# Designing a minibinder against a PadR domain

The target is a bacterial protein containing the N-terminal domain of a PadR transcription regulator.

Target sequence: MSPMVKLPLATEHALLGCLWDRPMHAYEMHRTMMEARALGLVWRLKQAQLYALLARLEDAGYIASTTETQGTRPPRKILHLTESGRQAYQTWLHSPVEHARDFRIEFLAKLFFAQQHDPNTVAALVDTQRQACEAWLVDLRARIQHLAETQPFERLVQEFRVGQIEAILRWLDTCALTLAPGEPA

The binder is a 69-residue minibinder with two helices.

Starting sequence: HNLEEEIEEVEEEMEILFQIFETLEALGATPENQRIIARIWREMIRLMSILLELQAQLAEEEDAEEGGQ

The two are predicted to dock like this:
């Protein structure tokens, strides 16, 4: 197995996030994910894909199932987080994404779930992500400083990347102001 | 072939296996049906791992086209 890329691993962590407050059926999870506006706009999961992801998470020990046997209806599986699943979700939620491209899906998922916890969780996520982005800028600016004058195209490429990260930092400030007003980082 | 075609092929195979699973579950919990269902889910997990890798590769390809990281 190659851990090169985490897309769409954010999908699996989003499933853990859906189970944070209470156990639920897989059917309910599918409806919840599709009805969550931000998640529904970013992810479109077919039912087969959802069930396969749940099977993977159960195999990894992050979720467990029990059978609902009440009444005369056919048995249904109720899913809940294990202690490992809770820990994996929390670690993911409080970790920064590693690349600018991860803001398109993974960071938005983290932000969506952070706001459901409380404003302090949003502030902490934003602060942690800001620190990572600032480190990226230090590295990029050092690289630009060491480019030879005969490398103008490489300079343009790196300056473009600096601009992207600066825009992300401004957007992160907006996230904190919008979703965590008055909270200390 | 391109990554989008590979993704569509994996998605279609997963949909077919899911339909077979639903049919078998509706027929009842015989030992033979349960064994077939277990094999279907092992394959579904394998296909999901492939799908995740293909989608990750597609995301990297799109970043390279945009001059991103």
């Amino acid at each position: 197995m190659s851990p090169m890329v985490k897309l769409p691993l954010a999908t699996e962590h989003a499933l853990l996030g859906c189970l944070w407050d209470r156990p639920m059926h897989a059917y309910e999870m599918h409806r919840t994910m599709m009805e969550a506006r931000a998640l529904g706009l970013v992810w479109r999961l077919k039912q087969a894909q959802l069930y396969a992801l749940l099977a993977r998470l159960e195999d990894a020990g992050y979720i467990a199932s029990t059978t609902e046997t009440q009444g005369t209806r056919p048995p249904r599986k109720i899913l809940h987080l294990t202690e490992s699943g809770r820990q994996a979700y929390q670690t993911w939620l409080h970790s920064p994404v590693e690349h600018a491209r991860d803001f398109r899906i993974e960071f938005l998922a983290k932000l969506f779930f952070a706001q459901q916890h409380d404003p302090n969780t949003v502030a902490a996520l934003v602060d942690t992500q800001r620190q990572a982005c600032e480190a990226w800028l230090v590295d990029l600016r050092a690289r630009i400083q060491h480019l030879a004058e005969t490398q103008p195209f490489e300079r343009l490429v790196q300056e473009f990347r600096v601009g992207q990260i600066e825009a992300i930092l401004r957007w992160l400030d907006t996230c904190a102001l919008t979703l965590a007003p008055g909270e200390p980082a | 072939h391109n990554l989008e075609e590979e993704i569509e092929e994996v998605e279609e195979e997963m949909e077919i296996l899911f339909q077979i699973f639903e049919t078998l579950e509706a027929l009842g919990a015989t030992p033979e049906n349960q064994r077939i269902i277990a094999r279907i889910w092992r394959e579904m997990i394998r296909l999901m791992s492939i799908l995740l890798e293909l989608q990750a590769q597609l995301a990297e390809e799109e970043d390279a086209e945009e001059g991103g990281q």

The site centres on target Lys46 to Asp59, a mostly helical stretch that mixes small alanines and an aromatic Tyr51 with polar and charged residues. Target Leu9 and Arg101 also contribute.

The structures and binding effects described here, however plausible, are computed predictions rather than measurements. Each round makes substitutions in the template, the best design so far, and is compared with it.

## Round 1: positions 11, 60 and 66

Changing binder Glu11 to Ala, Glu60 to Phe and Glu66 to Asn is predicted to impair binding severely, so the template stays. No reliable complex emerges. In the first helix, Glu11 hydrogen-bonds to target Gln49, which alanine's methyl group cannot do. The other two positions make little or no contact, making that lost bond the likeliest cause.

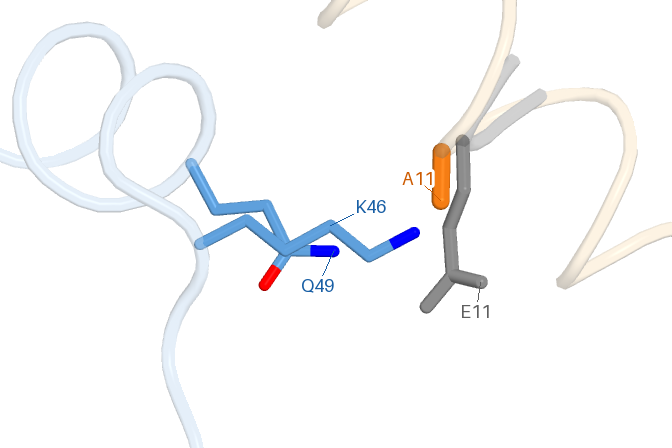
Glu11 to Ala overlaid on the template pose, with the old side chain gray, the new one orange and target Lys46 and Gln49 blue. These views use one predicted model apiece and draw its polar contacts as dashes; the text goes by what most predictions agree on, which may be fewer bonds.

## Round 2: positions 14 and 59

With binder Met14 to Phe and Ala59 to Gln, predicted binding is greatly reduced, and both are dropped. The variant's placement is uncertain. Met14 rests against target Gln49, whereas Ala59 only grazes target Arg104. A rigid ring may not fit where flexible methionine does.

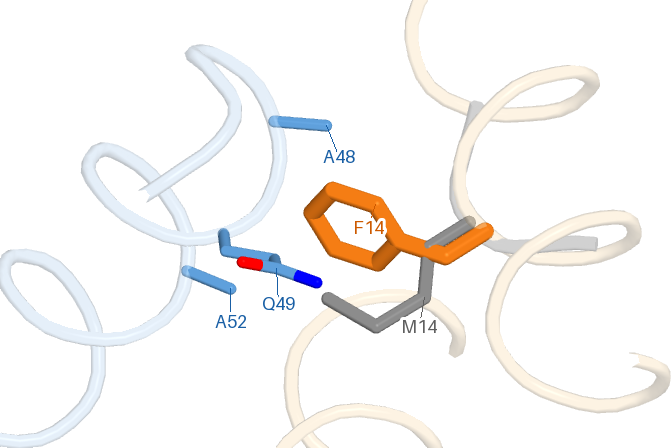
Met14 to Phe overlaid on the template pose, near target Ala48, Gln49 and Ala52.

## Round 3: positions 11, 15 and 41

Binder Glu11 to Arg, Glu15 to Ile and Trp41 to Leu are expected to reduce affinity sharply and are not kept. No dependable pose results. All three touch the target in the template: Glu11 at Gln49, Glu15 at Lys46 and the second helix's Trp41 at Tyr51. Losing acids near a lysine or shrinking the contact with tyrosine could each matter.

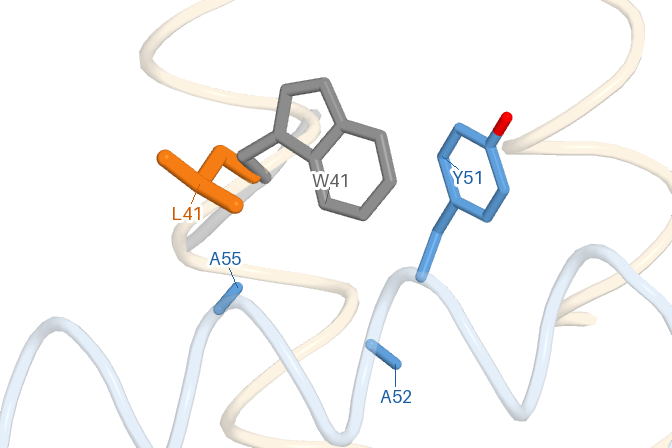
Trp41 to Leu overlaid on the template pose, near target Tyr51, Ala52 and Ala55.

## Round 4: positions 52 and 69

Binder Leu52 to Lys with Gln69 to Asp is predicted to destabilize the complex greatly, and the template stands. The binder finds no settled position. Leu52 lies against target Leu53 and Arg56, where lysine would plausibly meet charge repulsion. The terminal Gln69 may also lose its contact with target Ala100.

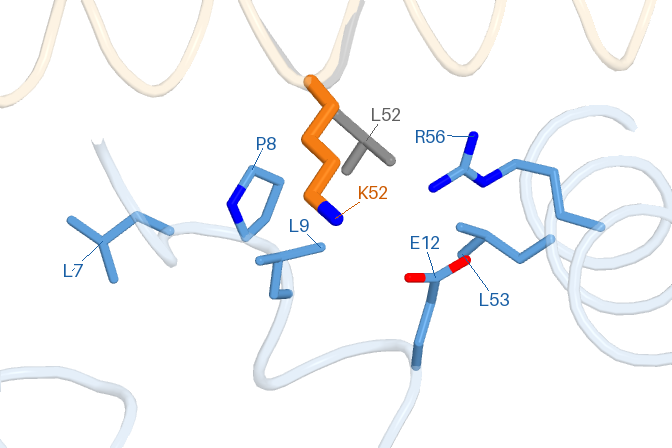
Leu52 to Lys overlaid on the template pose, near target Leu9, Leu53 and Arg56.

## Round 5: positions 18 and 67

After binder Phe18 to Ile and Gly67 to Ala, predicted binding is strongly reduced, so neither carries forward. The docking is unreliable. Phe18 spans target Gln47, Ala48 and Tyr51, while Gly67 in the tail hardly reaches the target. Shorter, branched isoleucine probably cannot cover the same surface as a flat ring.

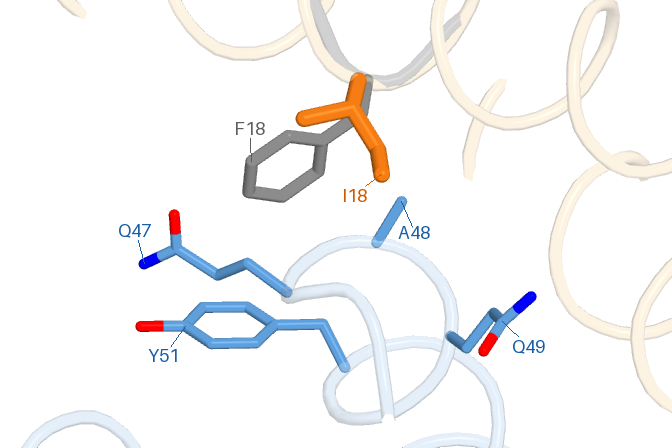
Phe18 to Ile overlaid on the template pose, near target Gln47, Ala48 and Tyr51.

## Round 6: positions 52, 56 and 69

Binder Leu52 to Arg, Ala56 to Val and Gln69 to His are predicted to impair binding and are set aside. The pose is again uncertain. Ala56 has no lasting target contact and Gln69 sits at the chain's end, so suspicion falls on a positive charge near target Arg56, as in round 4.

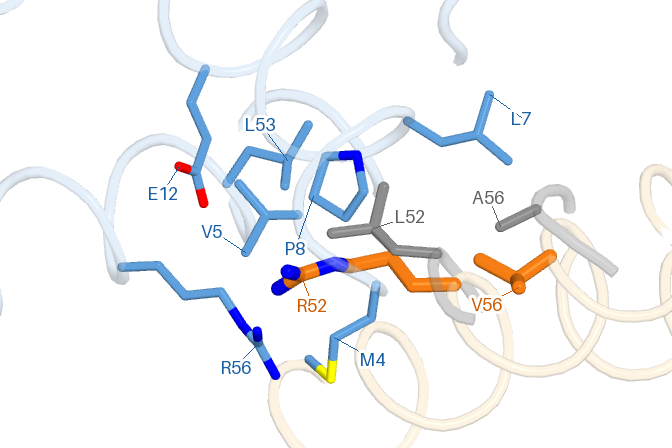
Leu52 to Arg and Ala56 to Val, with target Glu12, Leu53 and Arg56.

## Round 7: positions 16, 49 and 66

Binder Ile16 to Arg, Ser49 to Glu and Glu66 to Leu are expected to enhance affinity, and this variant becomes the template. Position 16 stays clear of the target. Glu49 complements the charge of target Arg56 but only brushes it, where serine made a hydrogen bond. Leu66 lightly touches target Phe160 and Gln164.

Elsewhere, binder Met14 gains contact with target Ala48, while binder Met44 and Ile45 lose target Ala52 and Arg56, respectively. These shifts do not clearly explain the gain.

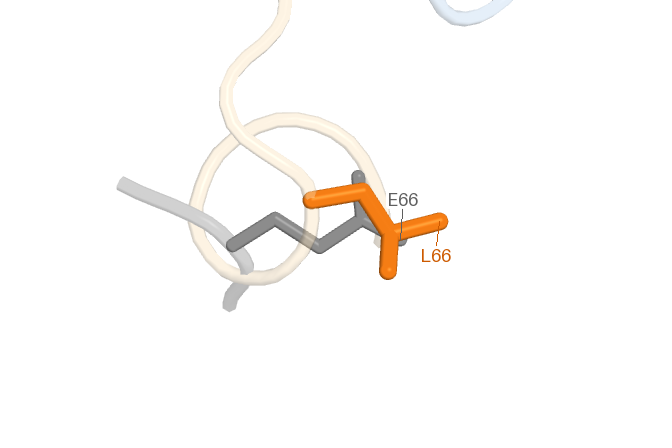
Glu66 to Leu, with the earlier binder overlaid on the new pose and no target residue close enough to draw.

## Round 8: positions 52 and 67

With binder Leu52 to Glu and Gly67 to Asp, predicted binding is essentially unchanged, and the template is retained. Position 52 trades packing on target Leu9 and Arg56 for packing on Leu7 and a salt bridge to Arg56, but approaches the like charge of target Glu12. Asp67 forms a salt bridge with target Arg161. The gains and costs may cancel.

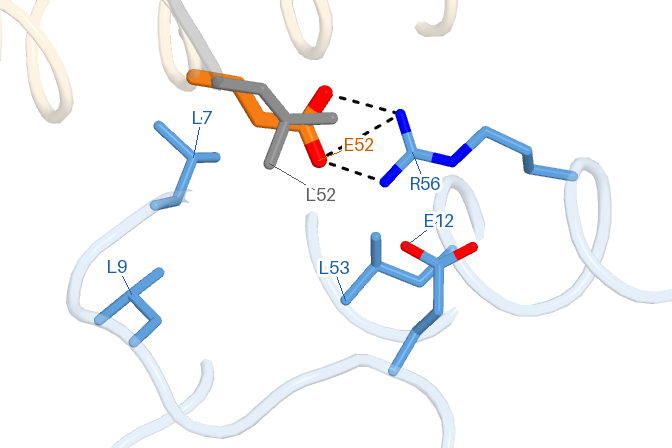
Leu52 to Glu, with target Leu7, Leu9, Glu12 and Arg56.

## Round 9: positions 15 and 69

Binder Glu15 to Pro with Gln69 to Asp is predicted to impair binding heavily and is discarded. No convincing complex forms. In the current template, Glu15 lies against target Lys46 and hydrogen-bonds to the backbone of target Ala48. Proline cannot make that bond and tends to disrupt helices, which probably outweighs the faint contacts of Gln69.

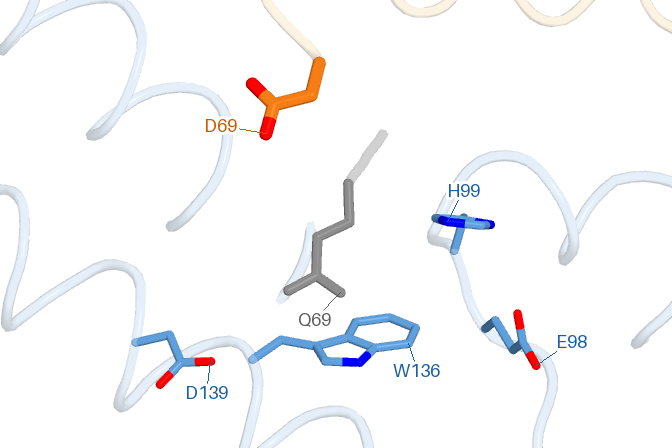
Gln69 to Asp overlaid on the template pose, near target Glu98, His99, Trp136 and Asp139.

## Round 10: positions 22 and 49

Changing binder Glu22 to Asp and Glu49 to Arg is expected to reduce affinity, so the template stays. Both positions lose their light contacts, with target Gln47 and Arg56 respectively. Aspartate has less reach, and the charge reversal at position 49 plausibly replaces attraction to Arg56 with repulsion.

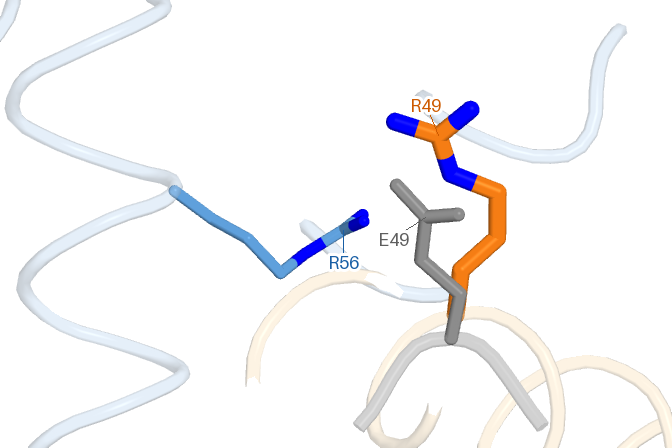
Glu49 to Arg, with target Arg56.

## Round 11: positions 25, 48 and 52

Binder Glu25 to Asp, Met48 to Gln and Leu52 to Ser are predicted to destabilize the complex and are dropped. Position 25 loses a glancing contact with target Pro74. Gln48 keeps target Ala52 and Leu53 but loses Gln49. Ser52 exchanges packing on target Leu9 and Arg56 for contact with Pro8 and a hydrogen bond to Arg56. That bond apparently cannot offset the loss of two nonpolar side chains.

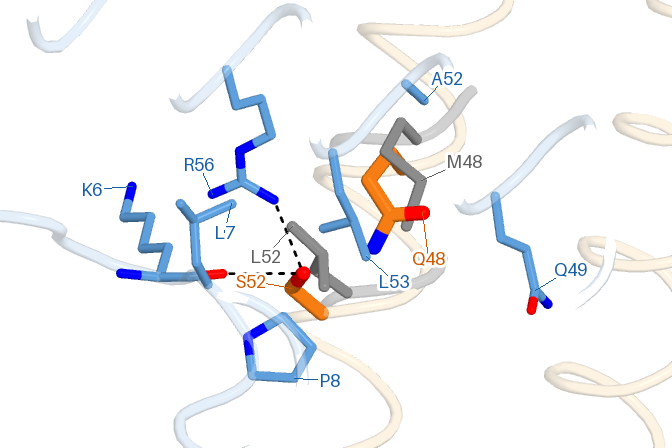
Met48 to Gln and Leu52 to Ser, with target Pro8, Gln49, Ala52, Leu53 and Arg56.

## Round 12: positions 14, 18 and 51

Predicted binding is drastically reduced by binder Met14 to Ser, Phe18 to Leu and Leu51 to Phe, and none is kept. The pose is doubtful. In the template, these residues together cover target Gln47, Ala48, Gln49 and Tyr51. Shrinking two and enlarging the third likely spoils a close fit.

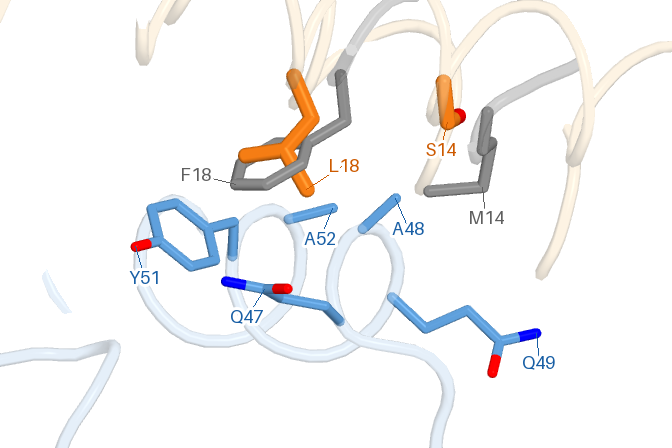
Phe18 to Leu and Met14 to Ser, with target Gln47, Ala48, Gln49 and Tyr51.

## Round 13: positions 11, 15 and 68

Binder Glu11 to His, Glu15 to Asn and Gly68 to Ala are expected to reduce affinity greatly, leaving the template in place. The variant cannot be placed reliably. Gly68 only skims target Arg161, but the glutamates hydrogen-bond to target Gln49 and the Ala48 backbone. Their replacements are polar, which suggests that reach or negative charge matters too.

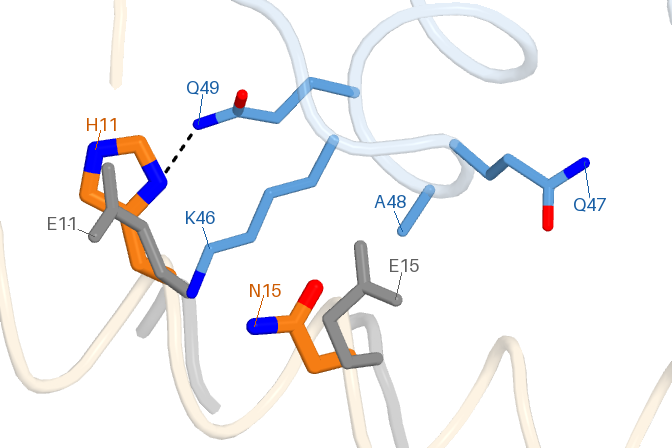
Glu15 to Asn and Glu11 to His, with target Lys46, Ala48 and Gln49.

## Round 14: positions 65 and 69

Binder Glu65 to Asp and Gln69 to His leave predicted binding about the same and are not adopted. Position 65 has no persistent contact either way. Position 69 swaps faint contacts around target His99 for equally faint ones with Arg143 and Arg161. This tolerance hints that histidine was not the main problem in round 6.

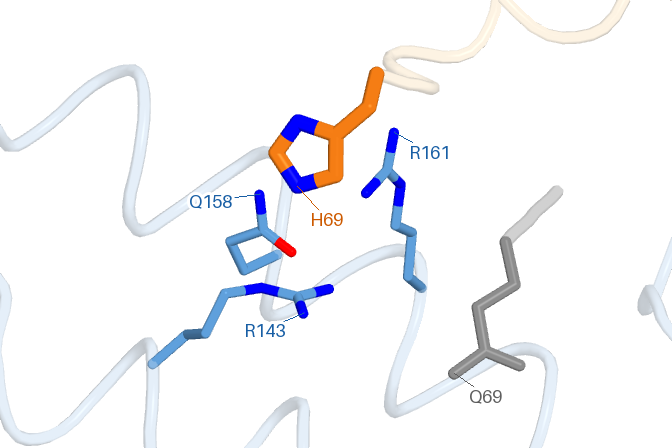
Gln69 to His, with the earlier binder overlaid on the new pose, near target Arg143, Gln158 and Arg161.

## Round 15: positions 14 and 18

Binder Met14 to Phe with Phe18 to Leu is predicted to destabilize the complex severely, so the template holds. No trustworthy pose emerges. The original residues sit one helical turn apart and share target Ala48. Moving the ring along the helix preserves nonpolar character, so shape is probably what matters here.

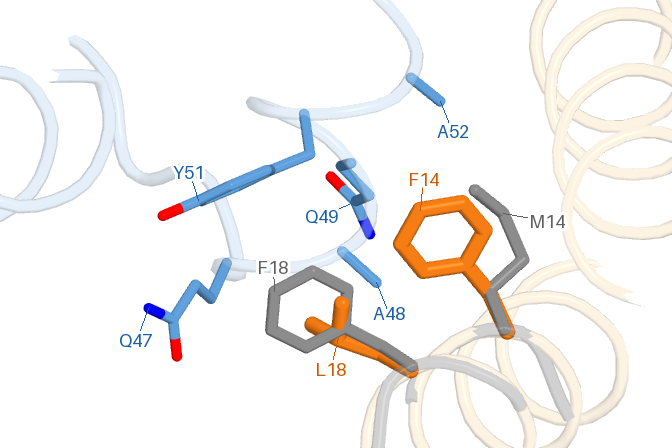
Met14 to Phe and Phe18 to Leu overlaid on the template pose, near target Ala48, Gln49 and Tyr51.

## Round 16: positions 41 and 44

With binder Trp41 to Arg and Met44 to Leu, predicted binding is greatly improved, and both enter the template. Arg41 keeps tryptophan's contact with target Tyr51, adds packing and a backbone hydrogen bond at Ala55, and forms salt bridges with Glu58 and Asp59. Its long chain and charged tip suit a nonpolar patch bordered by acids.

Position 44 shifts from target Ala48 to Tyr51. Binder Phe21 also gains contact with Tyr51, and binder Ile45 regains target Arg56. Arg41 offers the clearest explanation, but neither substitution is tested alone.

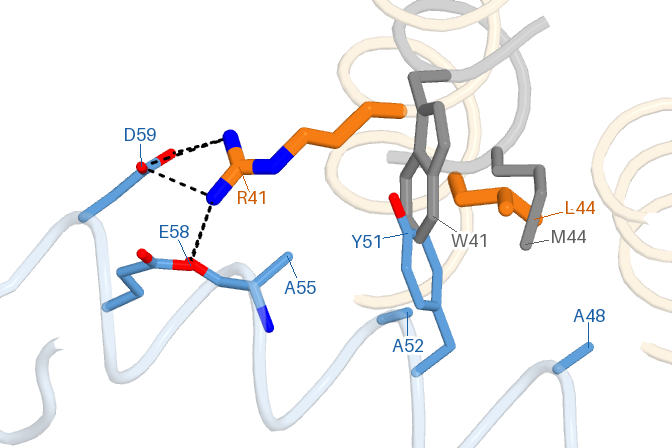
Trp41 to Arg and Met44 to Leu, with target Tyr51, Ala55, Glu58 and Asp59.

## What this target wants

The best design is the round 16 variant, which also carries the substitutions from round 7. Its predicted binding is greatly improved over the start, and its interface is modelled with confidence.

Final sequence: HNLEEEIEEVEEEMERLFQIFETLEALGATPENQRIIARIRRELIRLMEILLELQAQLAEEEDAELGGQ

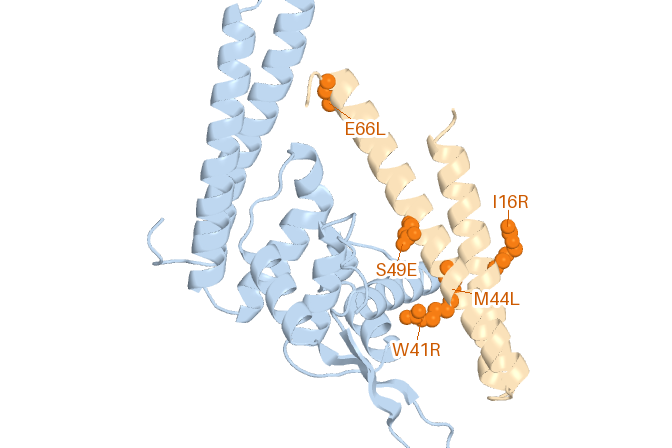
The final complex, with the target pale blue, the binder pale orange and side chains that differ from the start as orange spheres.

The predictions favor a closely fitted nonpolar core. Binder Met14 and Phe18 cover the area around target Ala48, with Phe18, Phe21 and Leu44 gathering on target Tyr51. Binder Ile45, Met48, Leu51 and Leu52 extend the packing across target Gln49, Ala52, Leu53, Ala55, Arg56 and Leu9.

Around this core, they favor complementary polar side chains. Binder Glu11 and Glu15 meet target Gln49 and Lys46, and binder Arg41 reaches target Glu58 and Asp59. In the final complex, binder Glu49 and Asp63 form salt bridges with target Arg56 and Arg101, respectively.

The predictions disfavor replacing binder Glu11 or Glu15, reshaping positions 14 and 18, making positions 48 and 52 both polar, and putting positive charge at 49 or 52. The binder's tail offers no clear gain. Because every round combines substitutions, these preferences for individual positions remain inferences.